Mutations in a minibinder designed against the LTD domain of human lamin tail domain-containing protein 2

The starting design was a 65-residue minibinder that laid its fourth strand alongside a strand of its target, the LTD domain of human lamin tail domain-containing protein 2. Every statement about binding, like every structure, came from computation rather than measurement.

Target sequence: HWSPELLQSPTGLKIVAVSCREKFVRIFNPSQESTADLSGMVLKQLVRGFPERLYRFPPGTLLAPRHHVTVWGEATRSAKKPLRASSSREPVPLLSIRGCATLLLSPKGEVLSEHRIPR

Starting design: MEEFELIVKGKKFKIKVRFLEEYDGSYYAYIFDEEGDLQIYRIDAKYSKEERREELRDFLEDLLN

Predicted starting complex, target first:
């Protein structure tokens, strides 16, 4: 039998990294030949005691075989942008985040991949 | 759709910027590194062309630190 991770994703897409400090999520397409269409897929991030966070991939998001896509929050970089950077309220300090789960959902809401940050 | 390249810290990035008016009215930058890996960066619609390129350069400089 293969690893449970290979059995969990009908598309093969896998969340391979999540950084709460830098606020990114990285997804890998393990297919050797197939380009993945991520359009309309949703990243959902669940932090205990806080409202869920959602990111929806825009139309036309294609991920080549054996490549990664990284999704960044606009507020995850240095706060030195003097423009009209809207303030993104950090719900918890990064060092206190525990039990964070990140889900990749199909456009219809099916869970395609899950990544958990342990306590 | 705007396409251009940036060279940041010696690395080349191919960038495609689309305005998705009917989606959420924002710009989306699809940034490809030399290996073909993708970064997606959302930019508020109020940013000018020059501001968008500067924002992307700043982002890539942070990424490469």
């Amino acid at each position: 039998h293969w690893s449970p991770e290979l059995l969990q994703s009908p598309t093969g897409l896998k969340i391979v990294a999540v950084s709460c400090r830098e606020k990114f999520v990285r997804i890998f397409n393990p297919s050797q030949e197939s380009t993945a269409d991520l359009s309309g897929m949703v990243l959902k991030q669940l932090v205990r005691g806080f409202p869920e966070r959602l990111y929806r991939f825009p139309p036309g998001t294609l991920l080549a075989p054996r490549h990664h896509v990284t999704v960044w929050g606009e507020a995850t970089r240095s706060a030195k942008k003097p423009l009209r950077a809207s303030s993104s309220r950090e719900p918890v300090p990064l060092l206190s985040i525990r039990g964070c789960a990140t889900l990749l959902l199909s456009p219809k809401g099916e869970v395609l991949s899950e990544h958990r940050i342990p306590r | 759709m705007e396409e251009f390249e940036l060279i940041v810290k010696g690395k080349k990035f191919k960038i495609k910027v689309r305005f998705l008016e009917e989606y959420d009215g924002s710009y989306y930058a699809y940034i490809f590194d030399e290996e073909g890996d993708l970064q997606i960066y959302r930019i508020d619609a109020k940013y000018s062309k020059e501001e968008r390129r500067e924002e992307l350069r700043d982002f890539l400089e942070d990424l490469l630190n």

The backbones of binder Leu38 and Ile40 paired with the target strand at His68 and Thr70. Binder Gln39, Phe59 and Leu63 gathered around target Trp72, while binder Leu20, Tyr23 and Tyr28 covered Pro58 in a target loop. Salt bridges joined binder Arg42 to target Glu74 and binder Asp62 to target Arg77. Each mutant was made from the best binder so far, termed the parent sequence.

1. Glutamate in place of Asp62 was, in a word, neutral for predicted binding. The longer helix side chain traded its salt bridge with target Arg77 for bridges with target Lys81 and Arg84, perhaps an even exchange. The mutation was not kept.

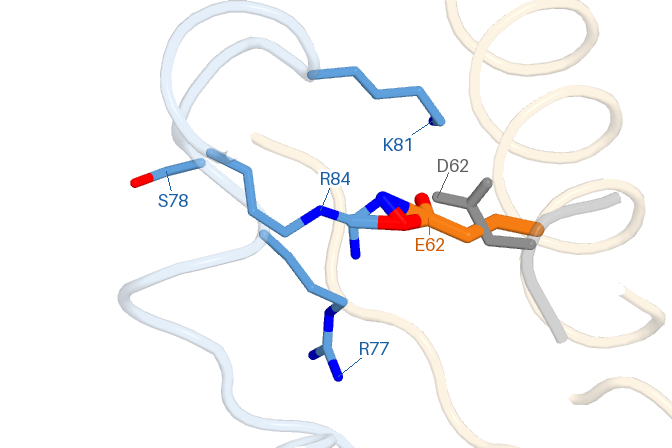
Glutamate (orange) in place of Asp62 (gray), with target Arg77, Lys81 and Arg84 in blue. Here and below, any dashes link polar atoms that lie close in one sampled model; the text goes by what most predictions agree on, which may be fewer bonds.

2. The binder bearing asparagine in place of Gly36 was predicted to engage the target about as tightly as the parent sequence. Glycine, in the fourth strand, had only grazed target His67. The mutant could not be placed reliably, leaving its contacts unknown, and glycine stayed.

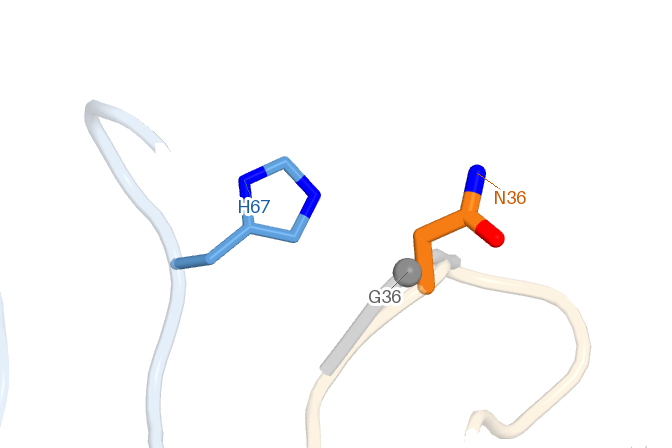
Asparagine in place of Gly36, with target His67.

3. Lysine in place of Tyr28 appeared to impair predicted binding. The third-strand tyrosine had rested against target Pro58, and a flexible, charged chain may have replaced that ring poorly. No dependable model of the complex was obtained.

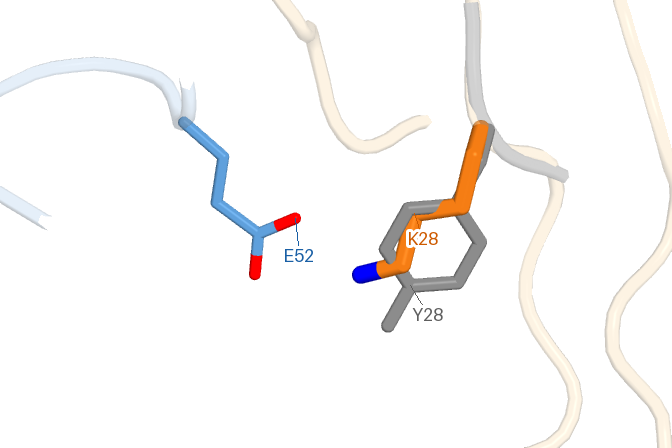
Lysine in place of Tyr28, with target Glu52 and the parent overlaid on the new pose.

4. Leucine in place of Tyr23, isoleucine in place of Tyr30 and glutamine in place of Gly36 were, in sum, detrimental to predicted binding. Loop residue Tyr23 had hydrogen-bonded to the backbone of target Arg56 and covered target Pro58 and Pro59, whereas the other positions made only marginal contact. Leucine's side chain cannot form that bond, but the pose was uncertain and no mutation could be singled out.

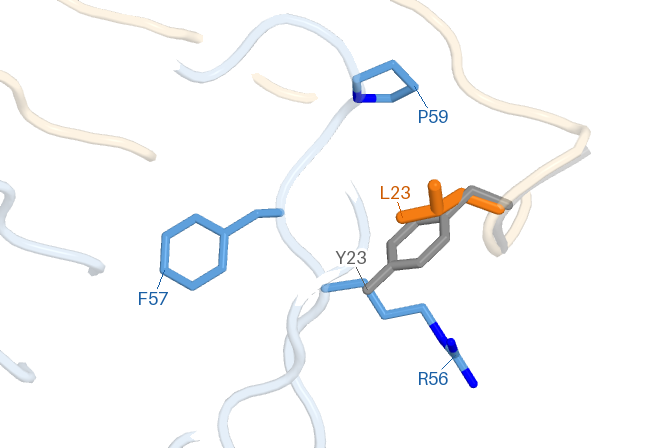
Leucine in place of Tyr23, with target Arg56, Phe57 and Pro59 and the parent overlaid on the new pose.

5. With arginine in place of Tyr28, the binder was predicted to hold the target more tightly than the parent sequence did. The side chain moved from target Pro58 to target Tyr55, while binder Tyr30 settled on Pro58 and binder Tyr41 met target Trp72. Since lysine had fared worse, charge alone was an unlikely cause; the flat guanidinium group or the surrounding repacking may have helped. This mutant became the parent sequence.

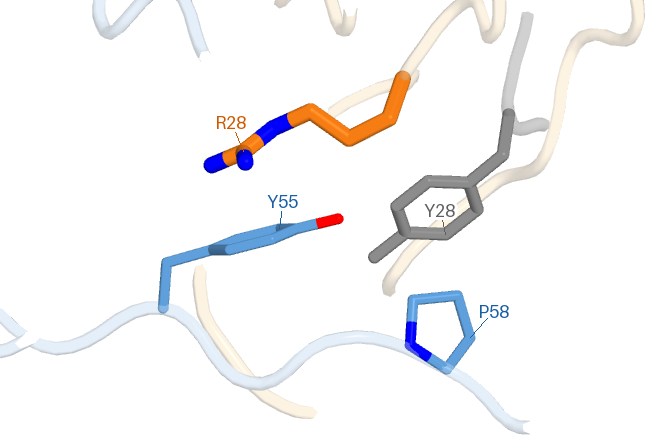
Arginine in place of Tyr28, with target Tyr55 and Pro58.

6. Tyrosine in place of Gln39 appeared to weaken modelled binding. This fourth-strand position gave up its hydrogen bond to target Trp72 and lay against target Thr70, and binder Tyr41 also left Trp72. New contacts from binder Tyr23 to target Leu54 and Tyr55 apparently did not compensate.

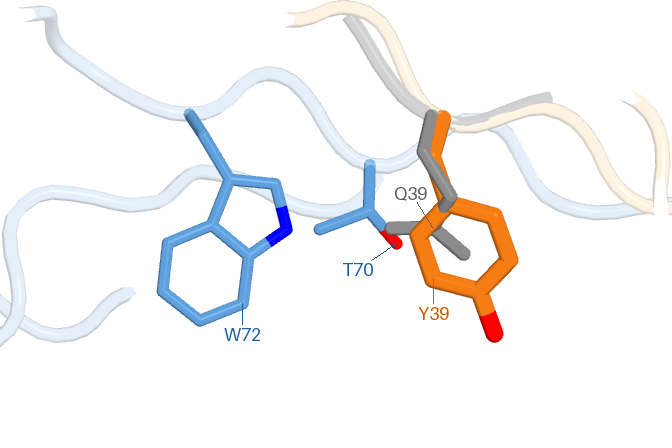
Tyrosine in place of Gln39, with target Thr70 and Trp72.

7. For valine in place of Leu20, phenylalanine in place of Gln39 and proline in place of Arg42, the prediction was, in short, far worse. No reliable pose emerged. Phenylalanine could not reproduce glutamine's hydrogen bond to target Trp72, and proline, lacking an amide hydrogen, may have disrupted backbone pairing with target Ala75. The individual effects were not separated.

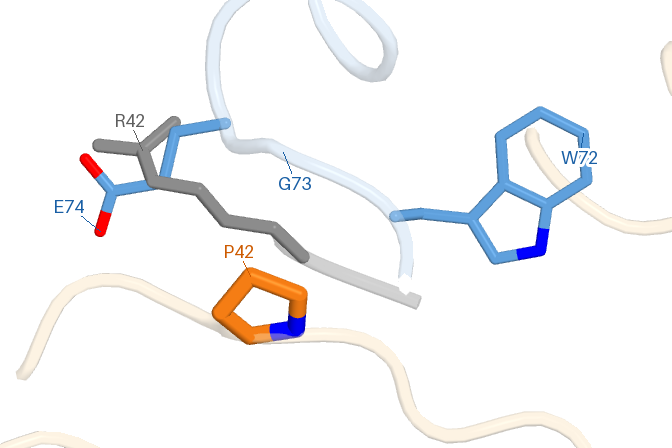
Proline in place of Arg42, with target Trp72, Gly73 and Glu74.

8. The binder carrying asparagine in place of Arg18, asparagine in place of Glu35 and glutamine in place of Leu38 was expected to bind far less tightly than the parent sequence. Leu38 had paired with the target strand and leaned on target Val69, and the Glu35 backbone had bonded to target His67. A polar residue may have suited Val69 poorly, although the other mutations and an unresolved pose left the cause open.

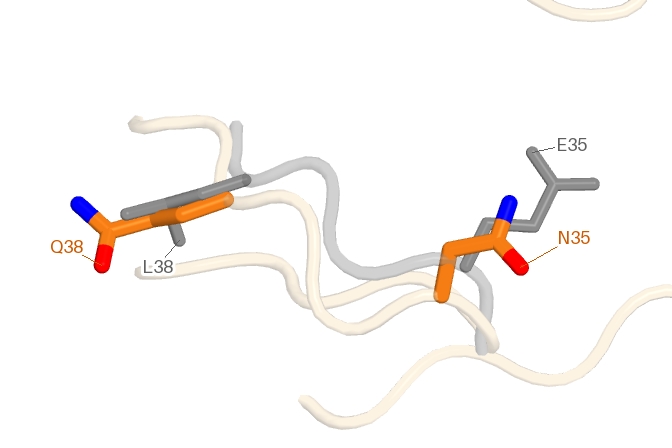
Glutamine in place of Leu38 and asparagine in place of Glu35, with the parent overlaid on the new pose.

9. Leucine in place of Arg42 appeared to reduce computed affinity. The fourth-strand arginine had lain against target Glu74 and paired with the backbone of target Ala75; leucine instead contacted target Thr76 and Arg77. Removing a positive charge beside the acidic Glu74 plausibly contributed.

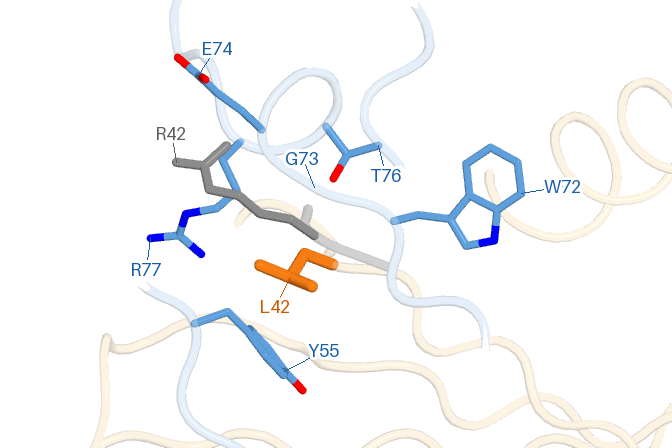
Leucine in place of Arg42, with target Glu74, Thr76 and Arg77.

10. Histidine in place of Gln39 was, in a word, beneficial to predicted binding. It preserved the hydrogen bond to target Trp72 and added packing against it. A compact polar ring may have served both purposes where the larger tyrosine had not. The mutation joined Arg28 in the parent sequence.

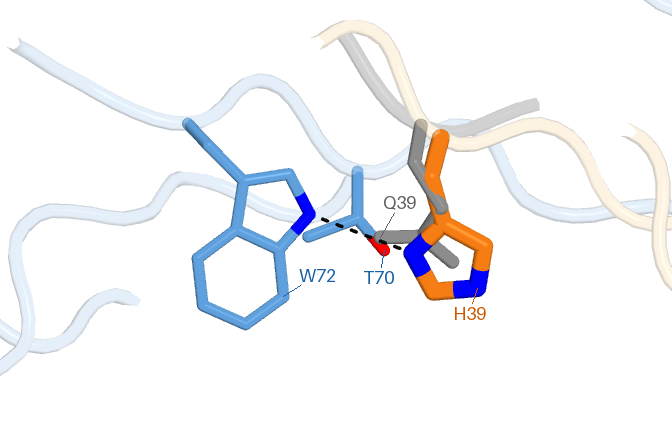
Histidine in place of Gln39, with target Thr70 and Trp72.

11. With glycine in place of Leu20, tyrosine in place of Arg28 and glutamine in place of His39, the binder was predicted to engage far less tightly than the parent sequence. Both retained mutations were undone, and second-strand position 20 lost its contact with target Pro58. The binder shifted, and its Arg18 released the backbone of target Pro59. Gln39 still contacted target Trp72, and the loss could not be assigned to one position.

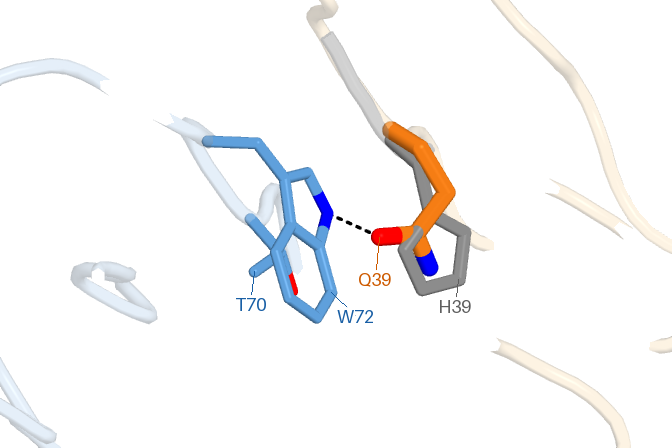
Glutamine in place of His39, with target Thr70 and Trp72.

12. Threonine in place of Glu35, tyrosine in place of Gly36 and tryptophan in place of Leu38 appeared to impair predicted binding severely. This segment had run along target His67 to Thr70. Bulky rings may have crowded the strand pairing, but there was no trustworthy pose to confirm it.

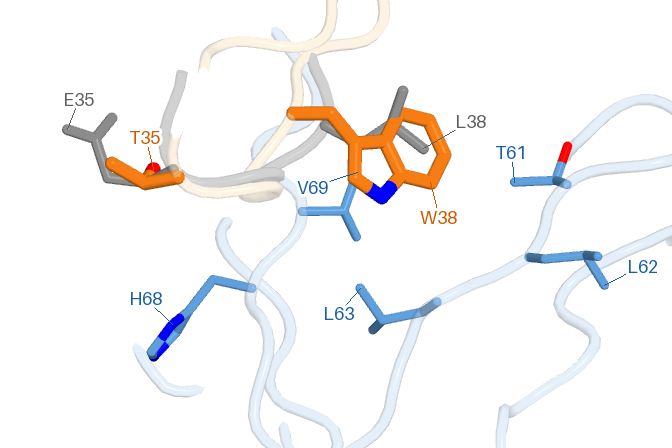
Tryptophan in place of Leu38 and threonine in place of Glu35, with target Leu62, His68 and Val69.

13. Arginine in place of Ser26 was, in brief, slightly unfavorable for predicted binding. Neither residue at this loop position touched the target consistently, and packing was gained elsewhere, so the contacts did not explain the decline.

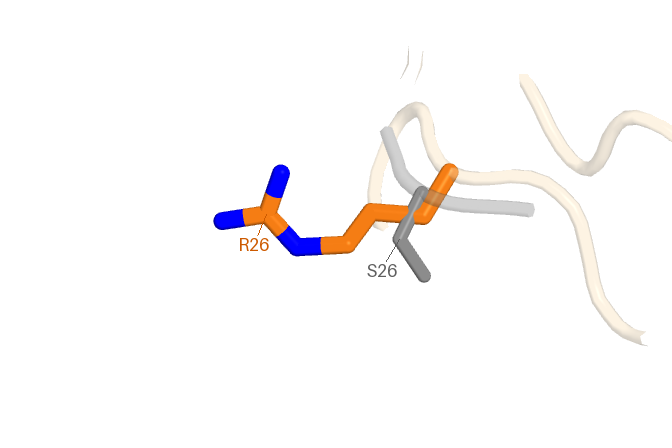
Arginine in place of Ser26.

14. The binder bearing alanine in place of Arg18, tyrosine in place of Glu55 and tyrosine in place of Leu63 was predicted to bind less tightly than the parent sequence. Alanine lost the hydrogen bond to the backbone of target Pro59. In an altered pose, binder Tyr55 reached target Arg77, but neither binder Tyr63 nor His39 packed against target Trp72. These losses may together have outweighed the gains.

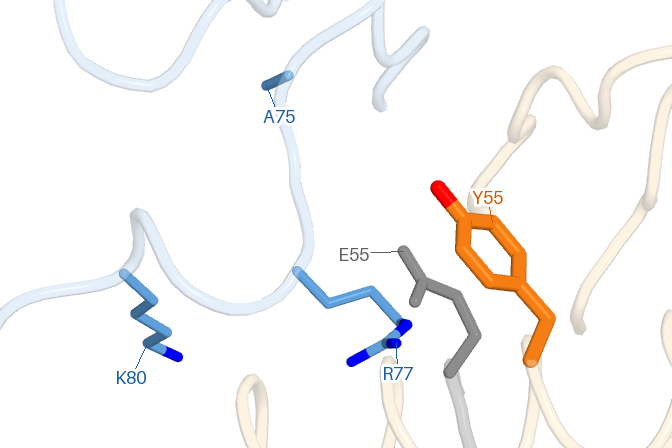
Tyrosine in place of Glu55, with target Ala75, Arg77 and Lys80.

15. Isoleucine in place of Glu3, arginine in place of Ser26 and glutamine in place of Arg28 appeared to improve predicted binding. Arg26 formed a salt bridge with target Glu74. Gln28 hydrogen-bonded to target Tyr55, which Arg28 had by then only brushed, and rested on target Pro58. Ile3, in the first strand, made no lasting contact. Because Arg26 alone had been slightly unfavorable, any benefit from it probably depended on the accompanying mutations. All three were carried forward.

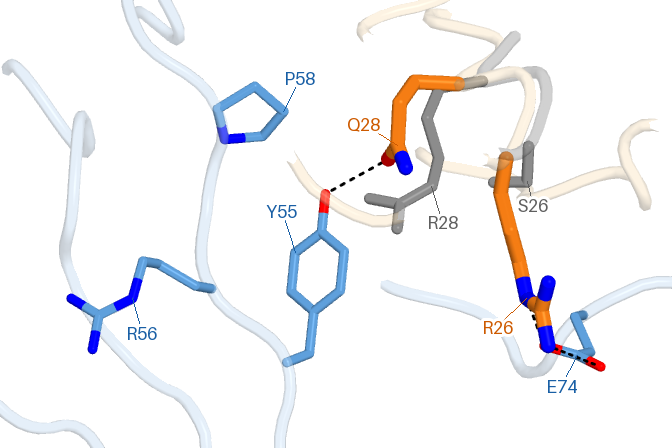
Glutamine in place of Arg28 and arginine in place of Ser26, with target Tyr55, Pro58 and Glu74.

16. For arginine in place of Gly25, tyrosine in place of Gln28 and phenylalanine in place of Tyr30, the prediction was, overall, slightly worse. Both rings packed against the target, but the hydrogen bonds to target Tyr55 and Thr61 disappeared, as did the salt bridge from binder Arg26. Arg25 found no stable partner. The lost polar contacts may have accounted for the small decline.

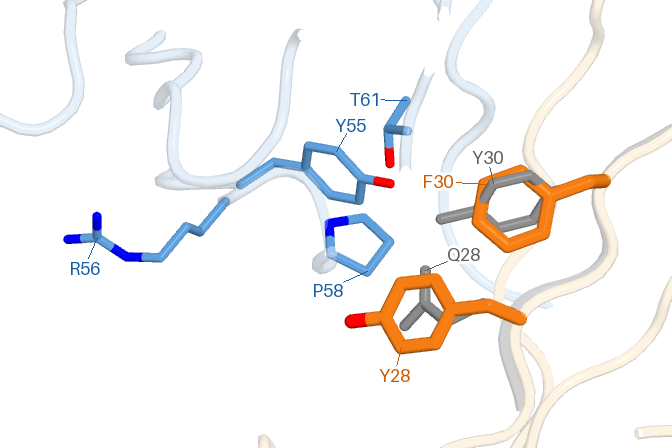
Tyrosine in place of Gln28 and phenylalanine in place of Tyr30, with target Tyr55, Pro58 and Thr61.

17. With glutamine in place of Lys49, the binder was predicted to engage about as tightly as the parent sequence. This helix position had no persistent target contact in either form. Binder Arg26 moved from target Glu74 toward target Arg77 and binder Gln28 lost its hydrogen bond, with no evident net effect. The mutation was not kept.

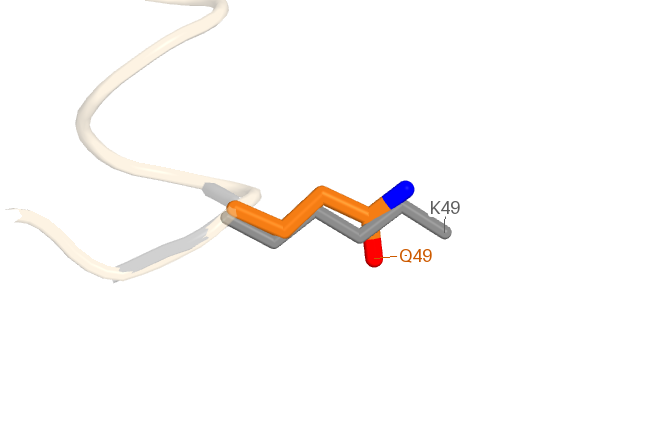
Glutamine in place of Lys49, with the parent overlaid on the new pose.

Mutant 15 was the best overall, carrying Ile3, Arg26, Gln28 and His39. It was predicted to bind far better than the starting design, with a confidently modelled interface.

Final design: MEIFELIVKGKKFKIKVRFLEEYDGRYQAYIFDEEGDLHIYRIDAKYSKEERREELRDFLEDLLN

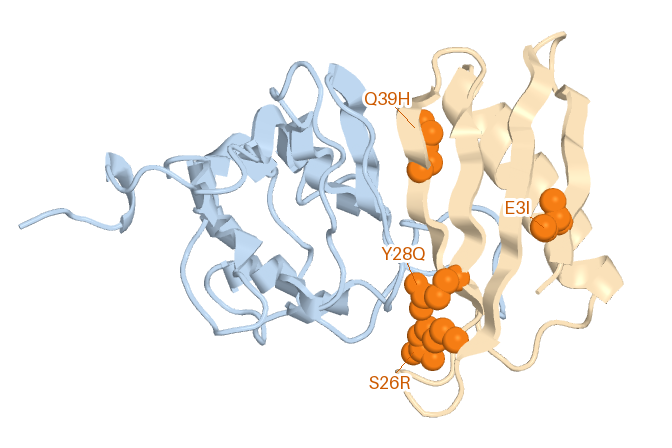
The final complex, with the target pale blue, the binder pale orange and side chains that differ from the start as orange spheres.

The predictions favored a binder strand paired with target His68 to Trp72, with aliphatic side chains at binder positions 38 and 40 against target Val69. Target Trp72 was best served by a small hydrogen-bonding ring at position 39, supported by hydrophobic binder Phe59 and Leu63. Around target Pro58, the favored binder combined packing from Leu20 and Tyr23 with hydrogen bonds from Arg18, Tyr23, Gln28 and Tyr30, and it set arginines at positions 26 and 42 beside target Glu74. The predictions disfavored lysine at binder position 28, tyrosine at 39 and leucine at 42. On the weaker evidence of combined mutations, they also argued against proline in the pairing strand, polar or oversized residues at 38, and smaller side chains at 18, 20 and 23.